The target was a plasmid maintenance system killer protein from Duganella, or possibly one domain of it. Its binding site was largely helical, with contributions from neighbouring loops. The binder was a nanobody of 114 residues.

Target sequence: MSFQAKEIRHKGLQRFWNSAGKDTSGISASKAKVTRAILVHLHTARSLDDLRGGLGVSKNFKQLSGHACRYSIEVNANWRITFDCADPHSGELTNIDLEDLHRRGGAKRH

Starting nanobody: QVQLVESGGGLVQAEGSLRLSCLVSGDIFSYSVLGWYRQAPGKQREFVARISSGGNTFYADSVRGRFTISKDNSKKTLYLQMGSLQPEDTAVYYCRLFDFPDYWGQGTQVTVSS

Modelled complex:
């Protein structure tokens, strides 16, 4: 699996990637270690199954409800890195985002 | 700063075994994708094996079944158990911590005699 920087839709996350992790202004510094690790795993995994097994169960890797090929990985209790993967065996990842999938009051999710 | 230090290389007879170690300084070891690469004289550095933070492994075809990558998070140490060694396994072996940019060790020499 791989991705291009242009597929990172969250501007702060894209700056974080393009700056080699030096610019954390668009993500919190407390999330930087976990965010870096997730991005490296997205860039190095051989398949979705490899990504799921390689992250471990604590990262809460799941397919988003109502989406055929969109997935999430937990950064912390409220925040997820999300992405599309059309080919689970070797495809490029697209539409990479940093999202709050859990909010009080029933905020919508992708 | 993150530094990687390989050890355990040496001279060994064909069909022998060696275990390489890579000590990683810094707090990011348990979160990291880690790997081994090797470079024989006159050749490009080539992939050997990789282990994810959660323990998934992947091997180059030339070493699959003979080499085992593993790690110990408490010791911040990456291992490569090399068995059934052949002269073509002779190379400098480097550990890698995958990041952007990557961290590399300085290497340890493995020499397999016939």
């Amino acid at each position: 699996m791989s991705f291009q920087a242009k597929e990172i839709r969250h501007k702060g996350l894209q700056r974080f990637w393009n700056s080699a992790g030096k610019d954390t202004s668009g993500i919190s510094a407390s999330k930087a270690k976990v965010t870096r690790a997730i991005l490296v795993h997205l860039h190095t995994a051989r398949s979705l199954d490899d990504l799921r097994g390689g992250l471990g169960v604590s990262k809460n890797f799941k397919q988003l409800s109502g989406h055929a090929c969109r997935y999430s990985i937990e950064v912390n209790a409220n925040w997820r890195i999300t992405f599309d993967c059309a080919d689970p065996h070797s495809g490029e990842l697209t539409n990479i985002d940093l999202e709050d999938l859990h909010r009080r009051g029933g905020a919508k999710r992708h | 700063q993150v530094q990687l230090v390989e050890s355990g290389g040496g001279l060994v007879q064909a069909e022998g075994s060696l275990r390489l170690s890579c000590l990683v300084s810094g707090d990011i070891f348990s979160y990291s994708v880690l790997g081994w690469y090797r470079q024989a004289p006159g050749k490009q550095r080539e992939f050997v094996a990789r282990i994810s933070s959660g323990g998934n492994t992947f091997y180059a075809d030339s070493v699959r079944g003979r080499f085992t990558i593993s790690k110990d998070n408490s010791k911040k140490t990456l291992y490569l158990q090399m068995g059934s060694l052949q002269p073509e396994d002779t190379a400098v072996y480097y550990c890698r911590l995958f990041d952007f940019p990557d961290y590399w060790g300085q290497g340890t020499q493995v020499t397999v005699s016939s």

All structures and effects reported here were predicted, and none came from a binding measurement. Residues are numbered sequentially along each chain, without an antibody scheme. Each round altered the template, meaning the best design up to that point, and was compared with it.

Round 1 introduced D99N in CDR3, where the binder's Asp99 formed a salt bridge with target Arg36. The predicted effect was strongly negative, and the template was kept. The complex could not be modelled reliably. Asparagine resembles aspartate in size but is neutral, so the charge probably mattered.

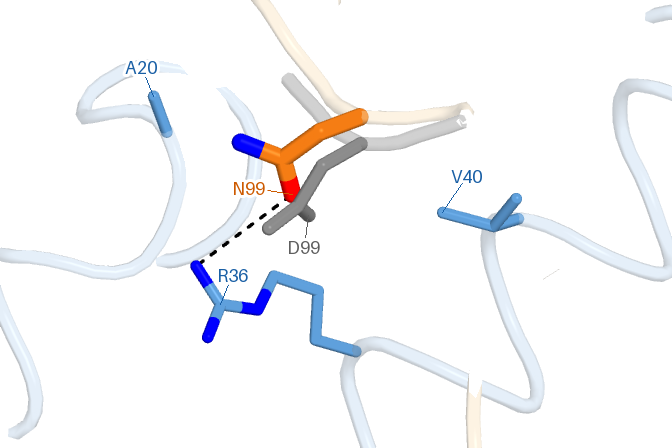
D99N near target Ala20, Arg36 and Val40, with the old side chain gray, the new one orange and target residues blue. Here and below, any dashes link polar atoms that lie close in one sampled model; the description keeps to bonds found in a majority of the models.

Round 2 combined G54A in CDR2 with F98Y in CDR3. The binder's Gly54 shared a backbone hydrogen bond with the target's own Gly54, while Phe98 grazed target Val40 and Thr44. The pair came out ahead in the prediction and entered the template. Ala54 kept the bond and added packing against that glycine, and Tyr98 settled against Thr44, although binder Asn56 lost a bond to the backbone of target Asp50. Either closer fit could have supplied the gain.

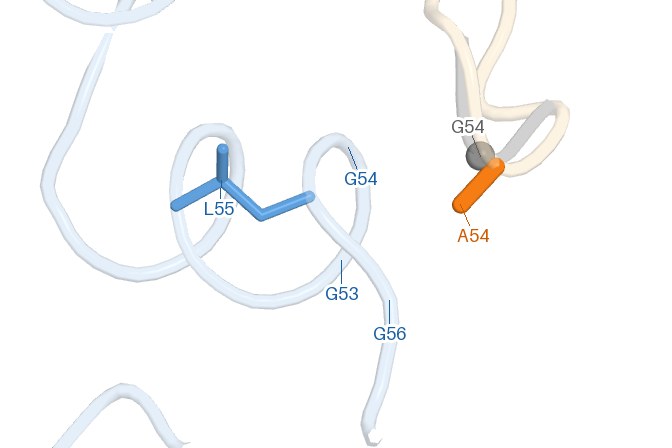
G54A beside target Gly53, Gly54, Leu55 and Gly56.

In round 3, N56Y and F58G altered CDR2. Asn56 had hydrogen-bonded to target Asp50 and lain against target Gly53 and Gly54, and Phe58 had rested on target Arg46. Predicted binding was much weaker, with no dependable placement of the binder. Crowding by tyrosine or loss of the ring over Arg46 may have been responsible.

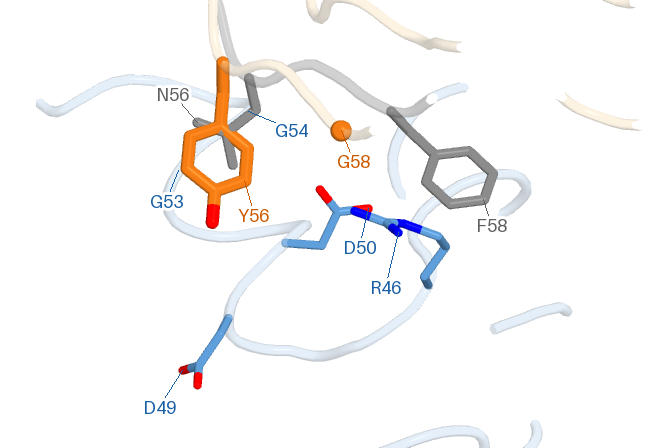
N56Y and F58G with target Arg46, Asp49, Asp50, Gly53 and Gly54.

Round 4 paired A54D with Y98F, replacing the residues that touched target Gly54 and Thr44, respectively. This variant came out far behind in the prediction, and its position on the target was uncertain. A carboxylate pressed against backbone carbonyls would plausibly be unfavorable, but the loss of the tyrosine hydroxyl could not be assessed separately.

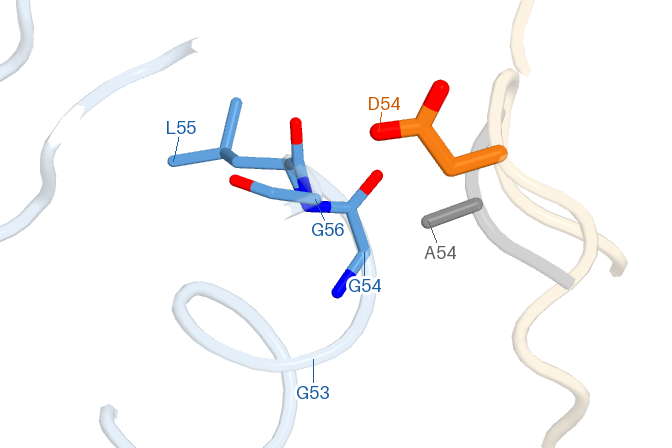
A54D beside target Gly53, Gly54, Leu55 and Gly56.

Round 5 made A54T and F100Y. Ala54 adjoined target Gly54, while Phe100 in CDR3 nestled among target Phe16, Trp17, Ala20, Arg36 and Val40. The predicted effect was sharply negative, and no trustworthy complex emerged. Branched threonine may have crowded the glycine, or the added hydroxyl at position 100 may have suited its mostly nonpolar surroundings poorly.

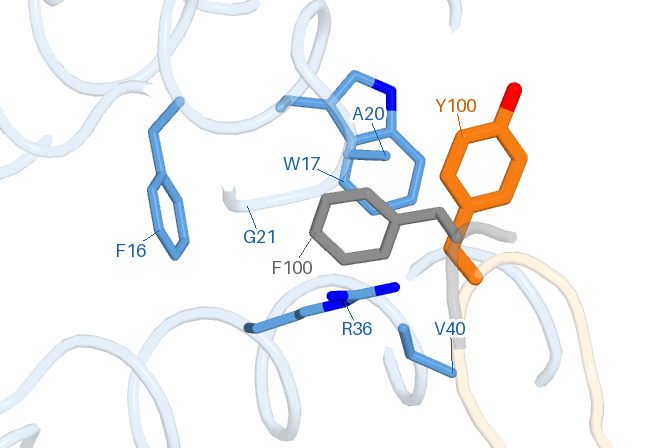
F100Y among target Phe16, Trp17, Ala20, Gly21, Arg36 and Val40.

Round 6 used F100G alone, removing the ring from that same pocket. Predicted binding became far weaker, and the binder could not be placed with confidence. Because nothing else changed, Phe100 appeared to be a main anchor, though glycine may also have loosened the loop.

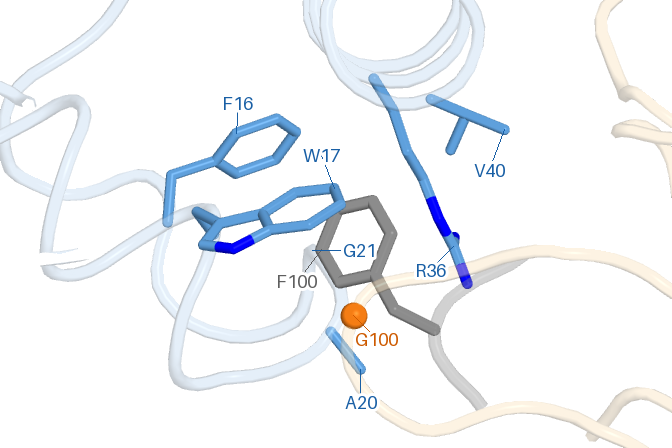
F100G among target Phe16, Trp17, Ala20, Gly21, Arg36 and Val40.

Round 7 brought S52N and T57H into CDR2. Ser52 lay against target Gly54 and hydrogen-bonded to its backbone, whereas Thr57 had no persistent partner. The design came out behind in the prediction. Asn52 still touched the glycine but lacked the bond, His57 stayed uninvolved, and binder Asn56 lost contact with target Gly53. The missing bond was a plausible cause, although neither substitution was tested alone.

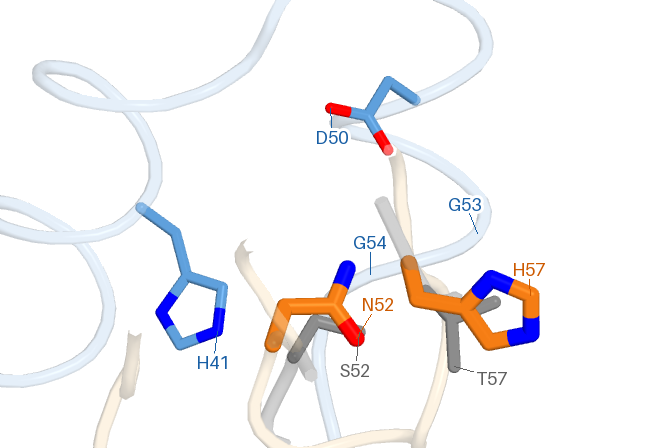
S52N and T57H with target His41, Asp50, Gly53 and Gly54.

The substitution in round 8 was G55N, at a CDR2 glycine with no lasting target contact. Predicted binding was essentially unchanged, and the template stayed as it was. Asn55 did not engage the target either, which probably explained the tolerance.

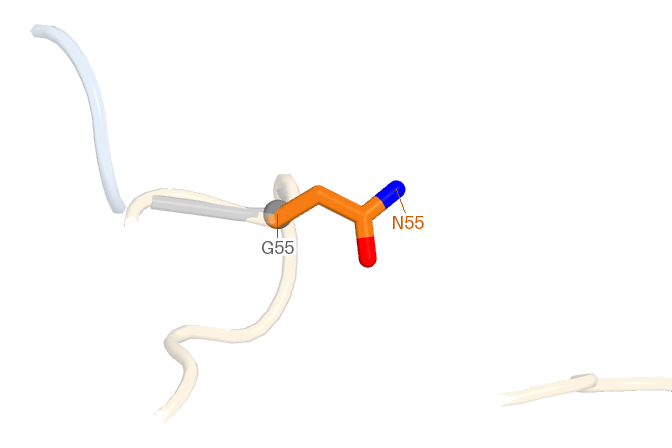
G55N, with no target residue close enough to be drawn.

Round 9 joined S52T to F100M, replacing the serine bonded to target Gly54 and the ring lodged beside target Trp17. The predicted effect was heavily negative, leaving no credible bound arrangement. Flexible methionine may have filled the pocket less well than a flat ring, and threonine's extra methyl may have disturbed the backbone bond.

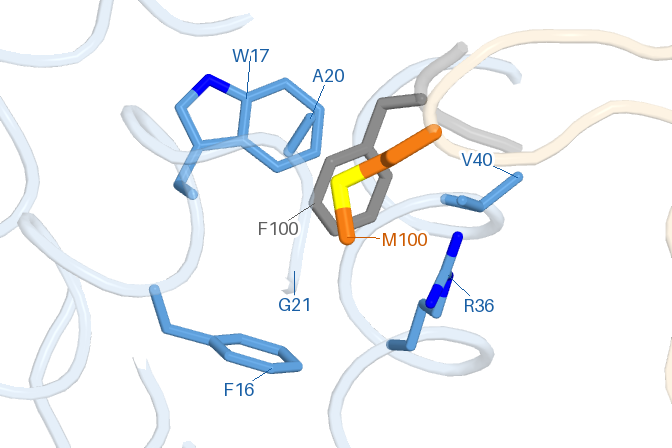
F100M among target Phe16, Trp17, Ala20, Gly21, Arg36 and Val40.

Round 10 moved to CDR1 with D27A and I28T. Both original residues touched target Lys33, Asp27 through a salt bridge. Predicted binding was stronger, and both substitutions were carried forward. Ala27 had no regular contact and Thr28 only brushed the lysine, but binder Tyr31 now reached target Ala37, and Phe100 reached target Gly21. A shift in seating may have outweighed the lost salt bridge, which was evidently dispensable in this combination.

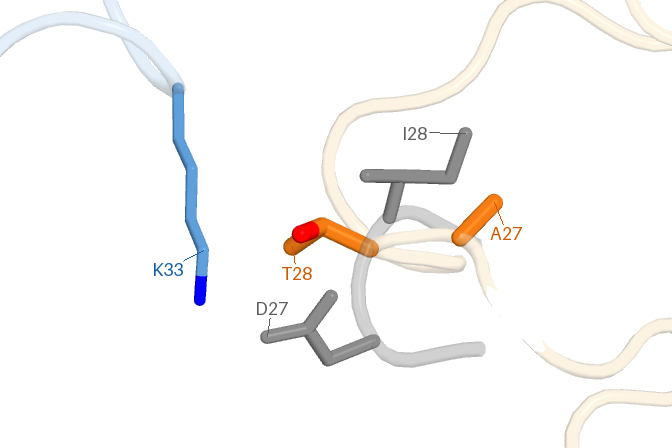
D27A and I28T near target Lys33, with the old binder laid onto the new pose.

In round 11, Y31L replaced the CDR1 tyrosine lying against target Lys33, Val34 and Ala37. The predicted effect was positive, and this design became the template. Leu31 touched the same three residues, so the contacts alone did not explain the gain. An aliphatic side chain may simply have fitted this helical surface better than a ring.

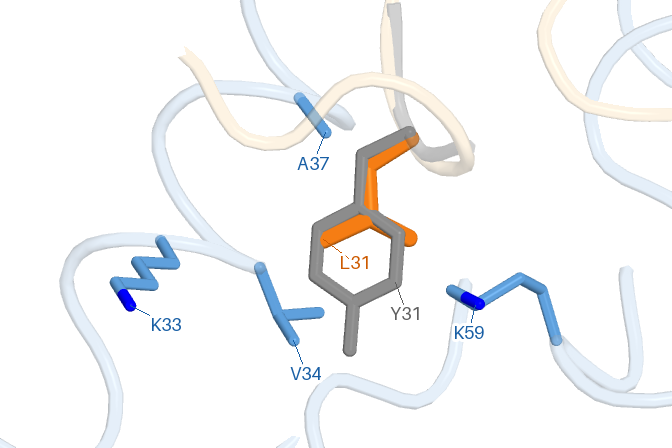
Y31L with target Lys33, Val34, Ala37 and Lys59.

Round 12 applied L31F to the leucine on that same patch. The variant fell far behind in the prediction. Phe31 retained only target Lys33, and Phe100 lost target Gly21, suggesting that the ring displaced the binder. Size alone could not account for this, since the larger tyrosine had reached the whole patch.

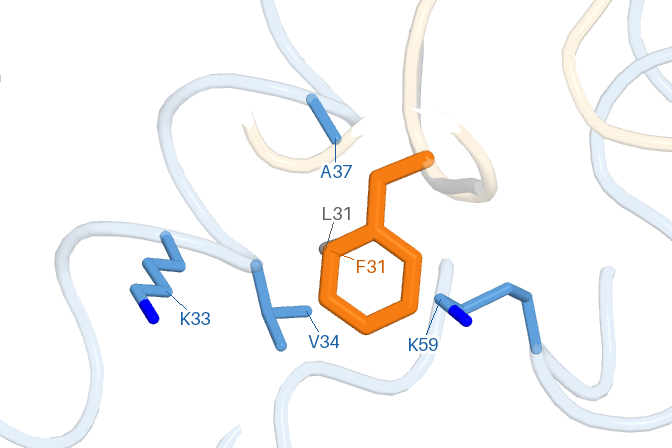
L31F with target Lys33, Val34, Ala37 and Lys59.

Round 13 introduced D99V at the aspartate paired with target Arg36. Predicted binding was far weaker, and the binding mode could not be established. Together with D99N, this suggested that neither a polar nor a hydrophobic neutral residue could replace the negative charge.

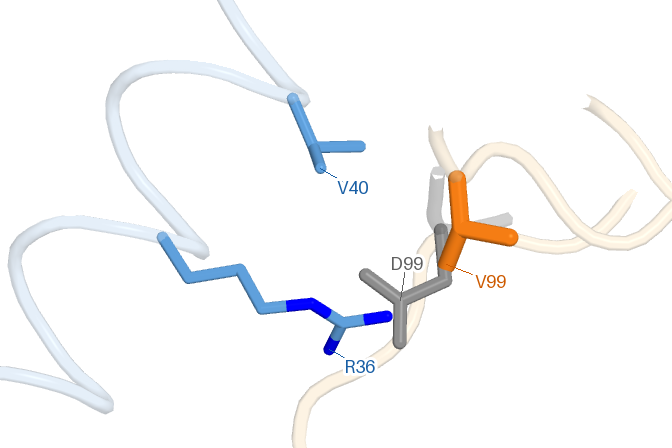
D99V near target Arg36 and Val40.

Round 14 combined Y98A and F100Y in CDR3, where Tyr98 leaned on target Thr44 and Phe100 filled its pocket. The predicted effect was severely negative. Ala98 only skimmed target Val40 and Thr44, and Tyr100 retained Trp17 alone. A new salt bridge between binder Arg50 and target Asp50 did not compensate. The tyrosine probably sat poorly in the pocket, though the loss of the ring at position 98 may have contributed.

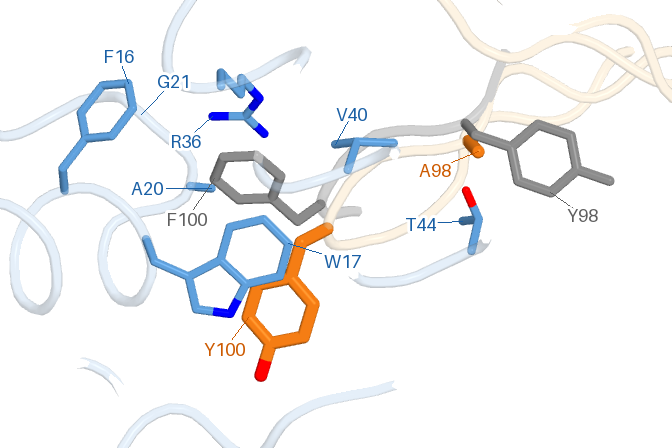
F100Y and Y98A with target Phe16, Trp17, Ala20, Gly21, Arg36, Val40 and Thr44.

Round 15 restored two starting residues through L31Y and Y98F. Leu31 had touched target Lys33, Val34 and Ala37, and Tyr98 had touched target Thr44. The pair came out behind in the prediction. Both replacements kept those partners, and binder Arg50 again bridged to target Asp50, but Phe100 lost target Gly21. The result agreed with the earlier preference for leucine and left the value of the Tyr98 hydroxyl unresolved.

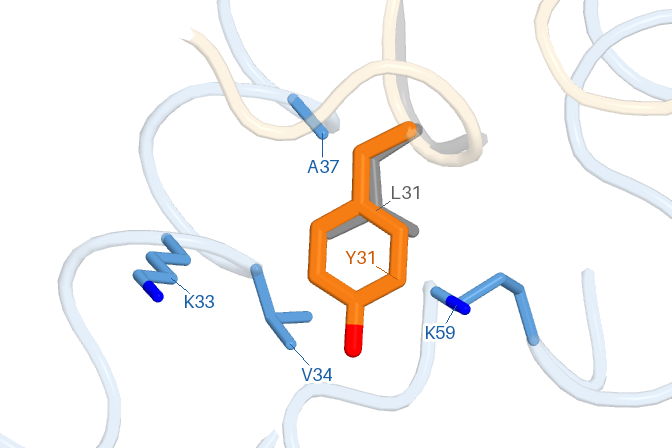
L31Y with target Lys33, Val34, Ala37 and Lys59.

Round 16 made R50N in CDR2, where Arg50 hydrogen-bonded to the backbone of target Thr44. The predicted effect was roughly neutral, and the substitution was not adopted. Asn50 lost the bond and made only marginal contact with target Arg46, implying that the arginine contributed little overall.

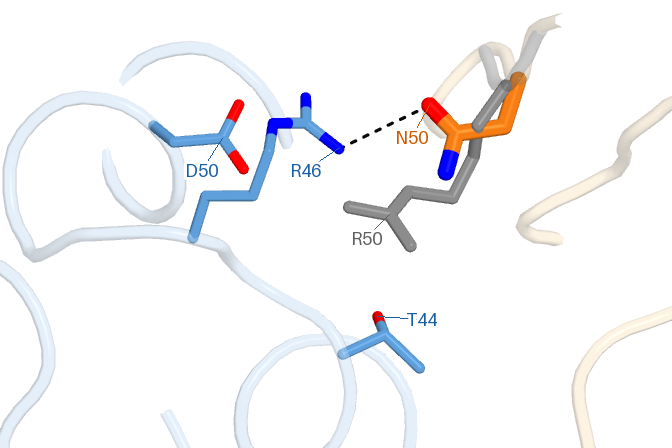
R50N with target Thr44, Arg46 and Asp50.

The best design overall came from round 11 and carried D27A, I28T, Y31L, G54A and F98Y. It came out far ahead of the starting nanobody in the prediction, with a confidently modelled interface.

Final nanobody: QVQLVESGGGLVQAEGSLRLSCLVSGATFSLSVLGWYRQAPGKQREFVARISSAGNTFYADSVRGRFTISKDNSKKTLYLQMGSLQPEDTAVYYCRLYDFPDYWGQGTQVTVSS

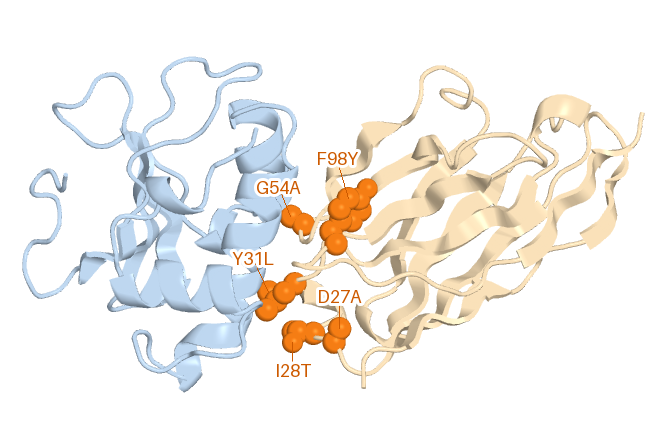
The final complex, with the target pale blue, the binder pale orange and the side chains that differ from the start as orange spheres.

The predictions favored two CDR3 anchors: a negative charge at position 99 facing target Arg36, and phenylalanine at 100 in the pocket around target Phe16, Trp17 and Val40. In CDR1 they favored leucine at 31 against target Val34 and Ala37, and required no salt bridge to target Lys33. In CDR2, the small Ser52 and Ala54 suited the backbone of target Gly54, while Asn56 met target Asp50 and Phe58 covered target Arg46. Tyr98 lay against target Thr44. Support for these last five residues came only from paired substitutions. Binder Val33 and Ser53 contacted target His41 but were never varied, and positions 50 and 55 tolerated asparagine.

The clearest changes to avoid, according to the predictions, were neutralizing Asp99, removing the Phe100 ring and placing an aromatic residue, especially phenylalanine, at 31. Less conclusively, they argued against tyrosine or methionine at 100 and against larger side chains at 52, 54 and 56, beside the target's glycines.